# Shaping a nanobody against an L,D-transpeptidase

## The starting design

The starting design is a nanobody (VHH) that rests all three of its binding loops, the CDRs, against the catalytic domain of an L,D-transpeptidase from Eubacteriales. Nothing here has been tested in the laboratory: all structures and effects on binding are computed.

Target sequence: MIKNKLSRENDEILDYSMFNIDMVEFVNRNKIESKTKYLLITSLTNKYTYVFQRLNSKWDLMYKWRCTVGKPSTPTITGIFNINGRRTAFGTDKYMVKYATRIKDGYYYHSILYDSTGSYVIDDRLGVAISHGCIRLDTNNAKWIYYNIPDGTTVVIK

Starting nanobody: QVQLVESGGGVVQTGDSLMLSCTVSGHTSGISEYGWFRQTPRKQREFVAAIMTVEGFTIYGNSVKGRFTVSRDNAKNMVYLRMNSLKPEDTAVYFCAVMTDGGYSDQKAKSYSYWGQGTQVTVSS

Modelled complex:
């Protein structure tokens, strides 16, 4: 019986046994597909975001960045998604964020928090679970995703 | 399928305040953004304000910034537009709209998938 585990009639099934143990092995053992030369992984427990690039038909780790994720009462979504859309900035009456790249629905990668004018940092904590669900990155790292990660790039969040 | 029904329009005087409501029903999972647009007879729909799901980030058109506030009540599946310091140039049909995963977050009407019928706001001098 020849059945592709990545069949479109069945949801993609990943073997998470190496997740957070050896992330390079995790992505390559699963032969995770992406429509672009990039693949993003975010670990909610370890609070890291990983950037992989495709080299010689394999995923090679480019970056590993600390991130802040959703607090337990408003957790970041988990699953397999595709990047779709971006904004340079948005905010509330109290703060703003920069370099937002959409994962799914209202969930984005974006920068740390700035005041409403964007001039001053007001919350740069990374490696903690304090957001309302979006994934915060150092501003330069959010900027890198914003400019370099094309729509259609696969994102795995666990 | 998402259904949207606006209410709260009417005739007011310059300087008055008015609050529009949008009742959102149907399949609401997968909504990324709620938007308000307005339209006069000879112009394309103008972006007014938007509020994003999850973090509640808001964006305002330049002509309404500082005067209008968009907000949301998840428990009631309601989206609101509070309009303060109204001017005659705010006279328009106001539309509530939603953006799903297929849209771009670019404040353009074409990026929104579902629309209400609109409610008229008329500001007399």
């Amino acid at each position: 019986m020849i059945k592709n585990k990545l069949s479109r009639e069945n949801d993609e099934i990943l073997d998470y046994s190496m997740f957070n143990i050896d992330m390079v092995e995790f992505v390559n053992r699963n032969k995770i597909e992406s429509k672009t030369k990039y693949l993003l992984i975010t670990s909610l427990t370890n609070k890291y975001t990983y950037v992989f690039q495709r080299l010689n038909s394999k995923w090679d780790l480019m970056y590993k960045w600390r991130c802040t994720v959703g607090k337990p009462s408003t957790p970041t979504i988990t699953g397999i998604f595709n990047i779709n859309g971006r904004r340079t900035a948005f905010g509330t009456d109290k703060y703003m964020v920069k370099y937002a790249t959409r994962i799914k629905d209202g969930y984005y990668y974006h920068s740390i928090l700035y005041d409403s004018t964007g001039s001053y940092v007001i919350d740069d904590r990374l490696g903690v679970a304090i957001s309302h669900g979006c994934i915060r990155l150092d501003t330069n790292n959010a900027k890198w995703i914003y400019y370099n990660i094309p729509d259609g790039t696969t994102v795995v969040i666990k | 399928q998402v259904q949207l029904v606006e209410s709260g329009g009417g005739v007011v005087q310059t300087g008055d305040s008015l609050m529009l409501s949008c009742t959102v029903s149907g399949h609401t999972s997968g909504i990324s953004e709620y938007g308000w647009f307005r339209q006069t007879p000879r112009k394309q729909r103008e972006f007014v304000a938007a509020i994003m799901t999850v973090e509640g980030f808001t964006i305002y058109g330049n002509s309404v910034k500082g005067r209008f506030t968009v907000s949301r009540d998840n428990a009631k599946n309601m989206v609101y537009l509070r309009m303060n310091s109204l001017k005659p140039e705010d006279t328009a049909v106001y539309f509530c709209a939603v953006m799903t995963d297929g849209g771009y977050s670019d404040q353009k009407a074409k990026s929104y998938s579902y629309w209400g019928q609109g409610t008229q706001v008329t500001v007399s001098s």

Residues are numbered sequentially along each chain, without an antibody scheme. In the nanobody's CDR2, Val54 and Glu55 meet the target loop running from His132 to Cys134, while Met52, Phe57 and Ile59 gather around target Phe90. The backbone of binder Thr58 pairs with that of target Gly91.

The other loops face target arginines. Glu33 in CDR1 forms a salt bridge with Arg87, and Asp101 in CDR3 forms one with Arg102. Each variant is made from the running best and compared with it, beginning with this design.

## Glu55 to Tyr

Changing Glu55 to Tyr in CDR2 is predicted to diminish binding greatly. The glutamate hydrogen bonds to the backbone of target His132, Gly133 and Cys134, and to the histidine side chain. With tyrosine, the nanobody cannot be placed reliably. A carboxylate can accept hydrogen bonds from several directions at once, which a bulky, neutral phenol probably cannot reproduce here.

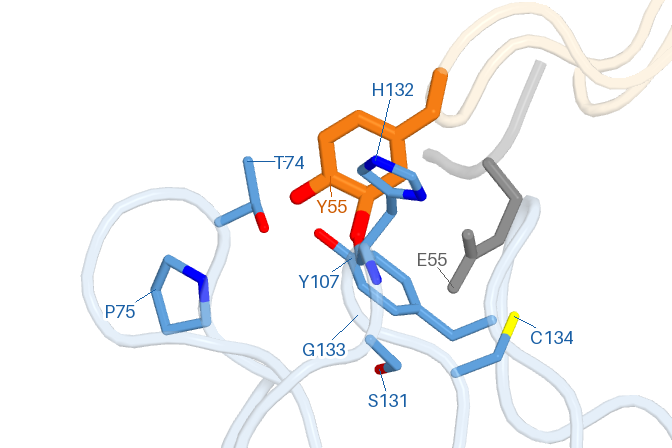
Glu55 to Tyr, with the old side chain in gray, the new one in orange and target residues, including His132, Gly133 and Cys134, in blue. The close-ups each come from a single predicted structure, whose polar contacts are dashed; only those that persist from model to model count as bonds in the text.

## Glu33 to Asp

For Glu33 to Asp in CDR1, the predicted effect is negative. Glutamate forms a salt bridge with target Arg87, whereas the variant has no dependable bound position. Aspartate keeps the charge but is one carbon shorter, which suggests that reach matters as well as charge.

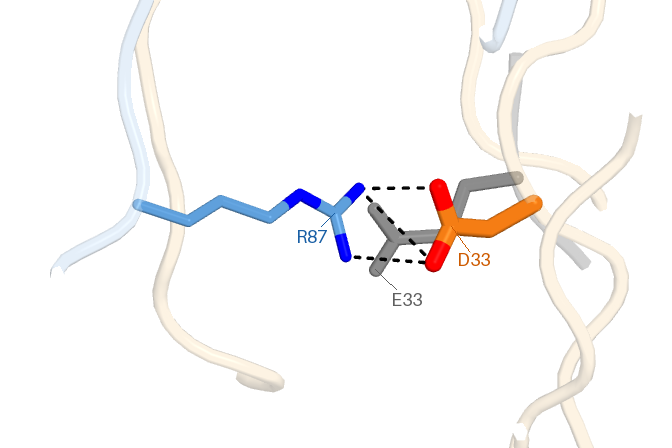
Glu33 to Asp beside target Arg87.

## Val54 to Gln

The replacement Val54 to Gln in CDR2 is expected to hurt badly. Valine nestles against target Gly106, Tyr107 and Gly133, and with glutamine the arrangement of the complex becomes uncertain. Glycines let a neighbor come close to the backbone, so a longer, polar side chain may find neither room nor suitable partners.

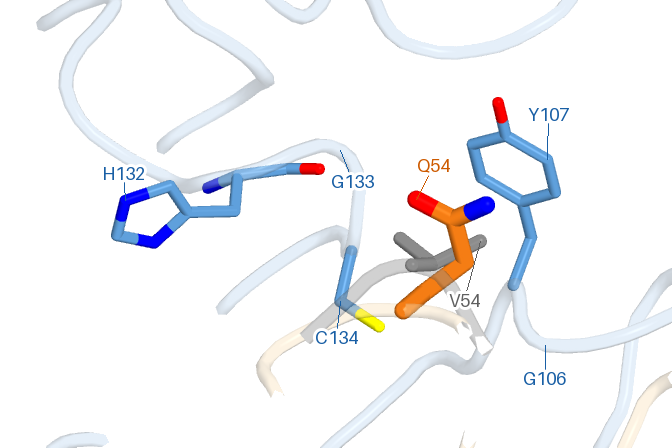
Val54 to Gln near target Gly106, Tyr107 and Gly133.

## Phe57 to Tyr

Phe57 to Tyr, also in CDR2, is predicted to boost binding. The ring keeps its contacts with target Phe90, Gly91, Tyr95 and Val97, and the residue now also touches His110 and hydrogen bonds to it. The added hydroxyl seems to find a polar partner at the edge of a largely hydrophobic patch without disturbing the fit of the ring. Tyr57 is carried forward.

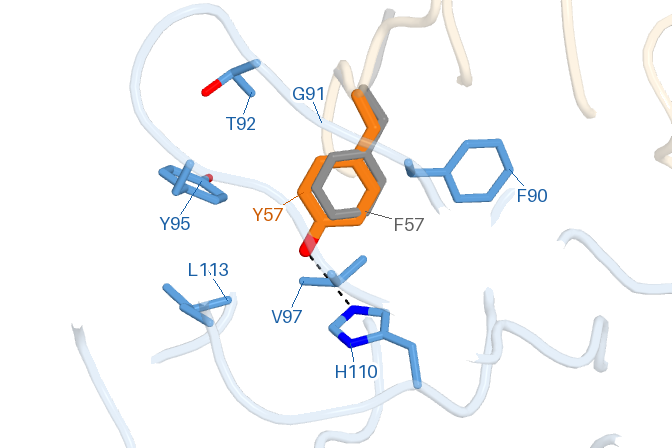
Phe57 to Tyr among target Phe90, Tyr95, Val97 and His110.

## Gln107 to Asn

In CDR3, Gln107 to Asn is expected to help. Glutamine only grazes target Arg87, while asparagine makes a hydrogen bond to it. Both carry an amide, so the gain is probably geometric, with the shorter side chain presenting that group in a better place. Asn107 joins the running best.

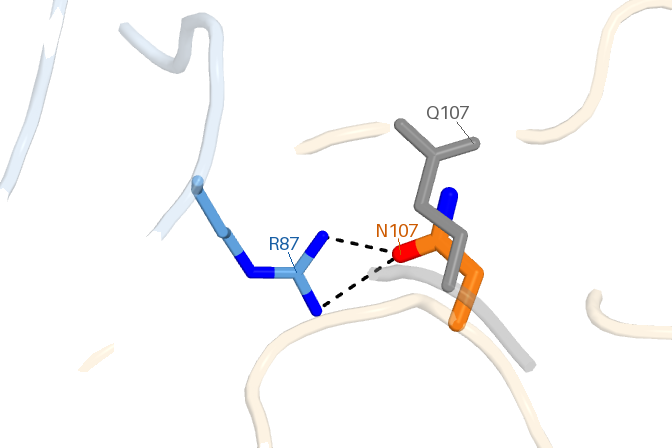
Gln107 to Asn beside target Arg87.

## Lys108 to Ser

Changing Lys108 to Ser in CDR3 leaves predicted binding about the same. Neither residue keeps a lasting contact with the target, which may explain the indifference. The backbone of binder Asp106 gains a hydrogen bond to target Arg87, without an evident benefit. Lys108 stays.

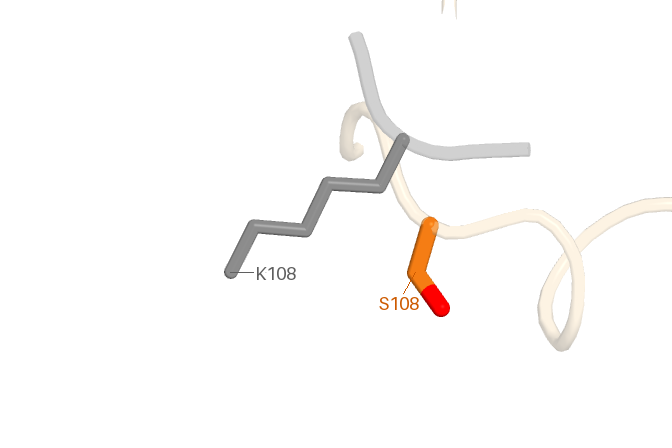
Lys108 to Ser, with no target residue near enough to be shown.

## Tyr57 to Phe

The reversal Tyr57 to Phe, now made with Asn107 present, is inferior by the score. The ring still lies against target Phe90, Gly91, Tyr95 and Val97, but no longer reaches His110. Elsewhere, binder Glu33 and Ser105 pick up contacts with target Tyr108, while binder Thr53 and Val54 lose contacts with target Gly106 and Gly133, respectively. The comparison favors the hydroxyl in both directions, and Tyr57 is retained.

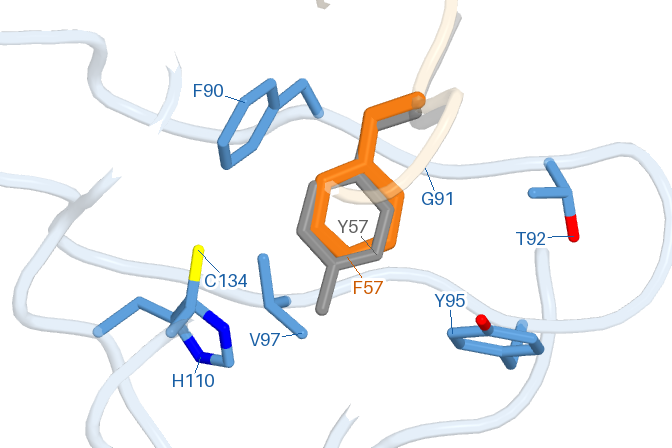
Tyr57 to Phe among target Phe90, Tyr95, Val97 and His110.

## Val54 to Thr

Val54 to Thr is predicted to destabilize the complex severely. Valine's fit against target Gly106, Tyr107 and Gly133 gives way to a model too uncertain to interpret. Threonine has nearly the shape of valine, with a hydroxyl in place of a methyl group, so size is an unlikely cause. Taken together with glutamine, this suggests a site that tolerates polar groups poorly.

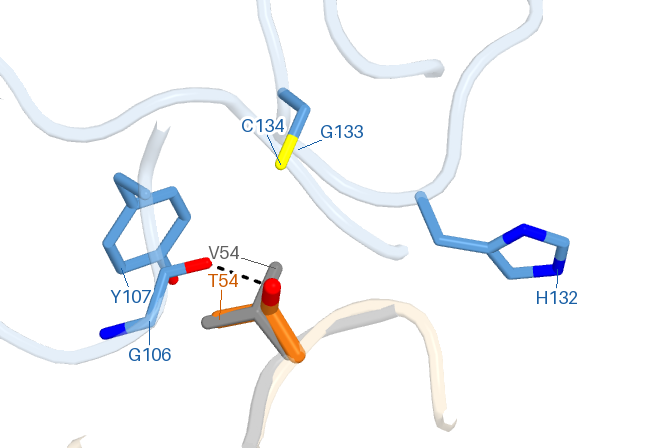
Val54 to Thr near target Gly106, Tyr107 and Gly133.

## Ser105 to Asp

The predicted effect of Ser105 to Asp in CDR3 is positive. In the running best, serine touches target Arg87 and hydrogen bonds to Tyr108. Aspartate stays against Arg87 but trades the tyrosine for target Thr88, bonding to both its backbone and its side chain. The backbone of binder Tyr104 also gains a hydrogen bond to Arg87, and binder Ile59 regains contact with Arg87 and Phe90.

A carboxylate plausibly suits this spot because it has hydrogen bond donors and a positive charge nearby. Binder Asp105 is carried forward.

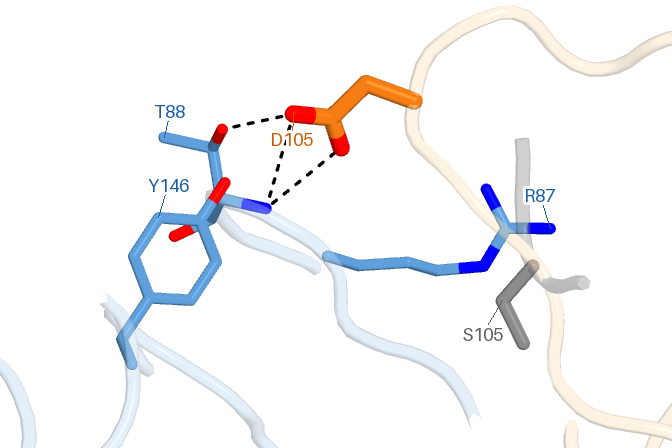
Ser105 to Asp near target Arg87, Thr88 and Tyr146, with the old binder laid onto the new pose.

## Gly56 to Ser

With Gly56 to Ser in CDR2, the variant is far inferior by the score. Both residues merely brush target Gly91 and Thr92, so the contacts do not explain the result. One possibility is that the loop between binder Glu55 and Tyr57 needs backbone angles that only glycine adopts easily. Gly56 remains.

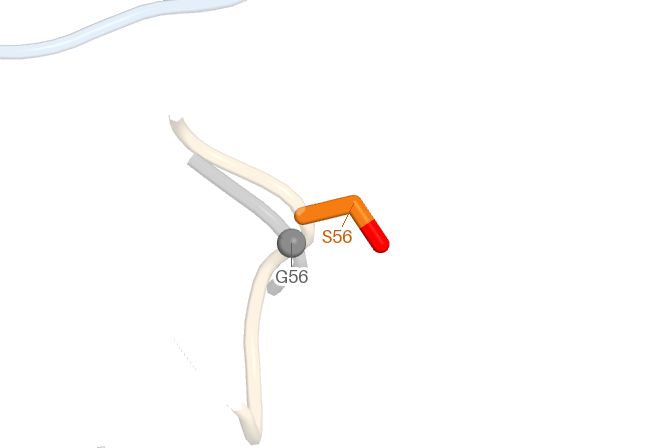
Gly56 to Ser, with no target residue close enough to be drawn.

## Asp105 to Asn

Changing the binder's Asp105 to Asn is predicted to diminish binding sharply. Asparagine still touches target Arg87, but it leaves Thr88 and bonds to Arg102 instead. Binder Gly103 and Tyr104 lose contacts along the target stretch from Gly85 to Arg87. New links from binder Ser32 to target Arg102, and from binder Asp101 to the target's Lys104 and Asp105, do not compensate.

The two side chains are almost equal in size, so the charged carboxylate is probably what holds CDR3 in its more favorable position.

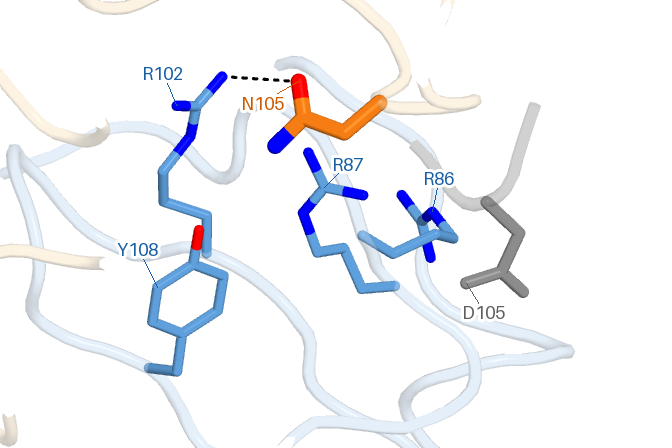
Asp105 to Asn near target Arg87, Arg102 and Tyr108, with the old binder superimposed on the new pose.

## Val54 to Tyr

Val54 to Tyr has a strongly negative predicted effect. No trustworthy placement emerges to replace valine's close approach to target Gly106, Tyr107 and Gly133. Tyrosine is much larger and also carries a hydroxyl. A need for a compact, nonpolar side chain would account for glutamine, threonine and tyrosine alike.

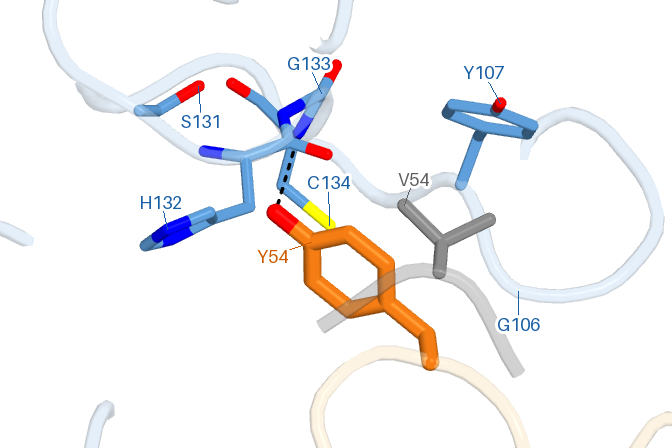
Val54 to Tyr near target Gly106, Tyr107 and the loop from Ser131 to Cys134.

## Met52 to Ile

Met52 to Ile in CDR2 is predicted to stabilize the complex greatly. Both residues lean on target Phe90, and the contact gained lies elsewhere, in a restored salt bridge between binder Asp101 and target Arg102. The local contacts therefore do not explain the size of the gain. Isoleucine is branched and less flexible than methionine, so it may fit the ring more snugly or steady the loop. Ile52 enters the running best.

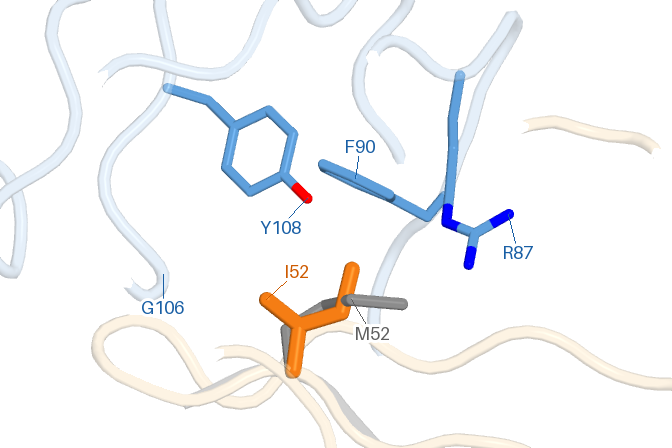
Met52 to Ile near target Arg87, Phe90, Gly106 and Tyr108.

## Glu55 to Trp

The replacement Glu55 to Trp is expected to hurt a great deal. Glutamate still bonds to the target loop from His132 to Cys134, whereas tryptophan leaves the binding mode unresolved. Like tyrosine, it removes the carboxylate and adds a large ring, so these variants cannot separate lost hydrogen bonds from crowding.

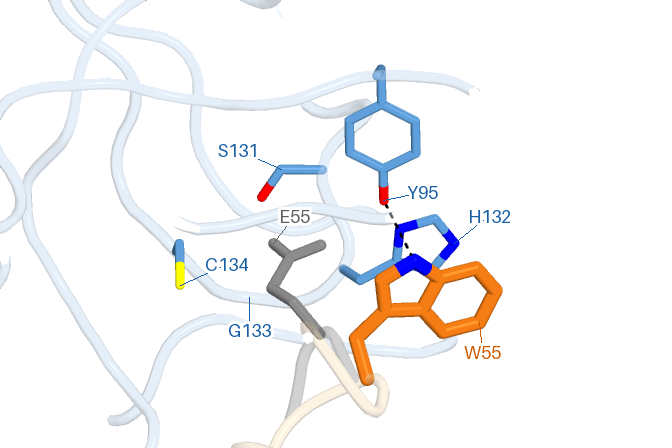
Glu55 to Trp near target Tyr95, His132, Gly133 and Cys134.

## Tyr57 to Val

For Tyr57 to Val, the predicted effect is large and negative. Tyrosine spans target Phe90, Gly91, Thr92, Tyr95 and Val97 and bonds to His110, while the valine variant finds no convincing position on the target. Valine is hydrophobic, but probably too short to cover this patch. Phenylalanine costs less in the earlier comparison, which suggests that the ring matters even without its hydroxyl.

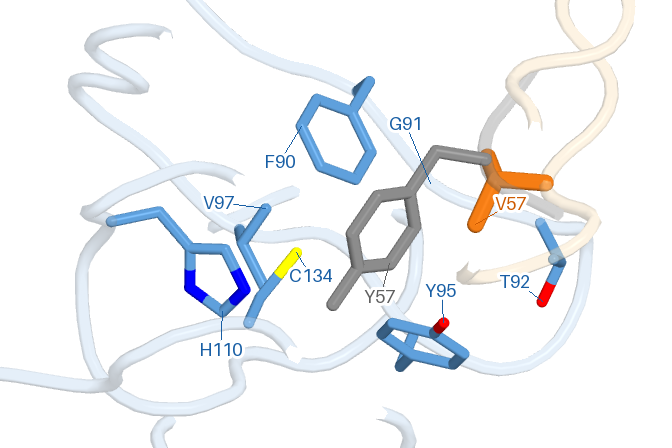
Tyr57 to Val among target Phe90, Tyr95, Val97 and His110.

## The final design

The overall best combines Met52 to Ile, Phe57 to Tyr, Ser105 to Asp and Gln107 to Asn. It is far superior to the starting design by the score, and its interface is predicted with confidence.

Final nanobody: QVQLVESGGGVVQTGDSLMLSCTVSGHTSGISEYGWFRQTPRKQREFVAAIITVEGYTIYGNSVKGRFTVSRDNAKNMVYLRMNSLKPEDTAVYFCAVMTDGGYDDNKAKSYSYWGQGTQVTVSS

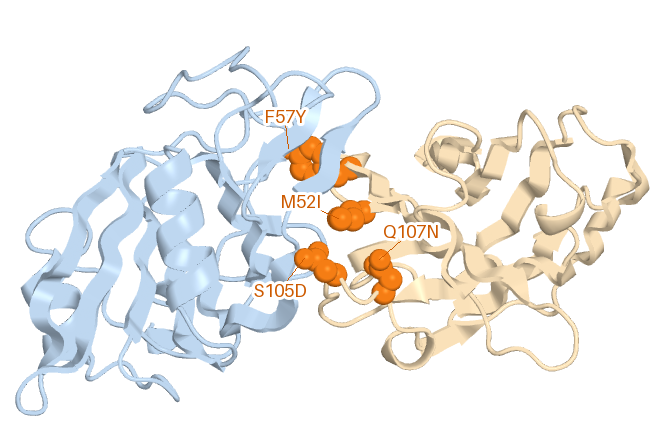
The whole final complex, with the target in pale blue, the binder in pale orange and the side chains that differ from the start as orange spheres.

## What this target wants from a binder

The predictions favor an interface built around the binder's CDR2. They call for a small, nonpolar valine at position 54 and a glutamate at 55 to bond with the target loop from His132 to Cys134. Glycine is preferred at 56, and at 57 an aromatic ring, best a tyrosine that reaches target His110. At position 52, branched isoleucine is favored over methionine against target Phe90.

Around target Arg87, the predictions favor hydrogen bond acceptors of suitable length and charge: binder Glu33 for the salt bridge, Asn107 for a hydrogen bond, and Asp105, which also engages target Thr88. Binder position 108 accepts lysine or serine about equally.

The models argue against polar or bulky residues at binder position 54, large rings at 55, serine at 56, loss of the ring at 57, a shorter acid at 33 and a neutral amide at 105. Even seemingly conservative replacements deserve care, since a small change in polarity, charge or reach can shift predicted binding considerably.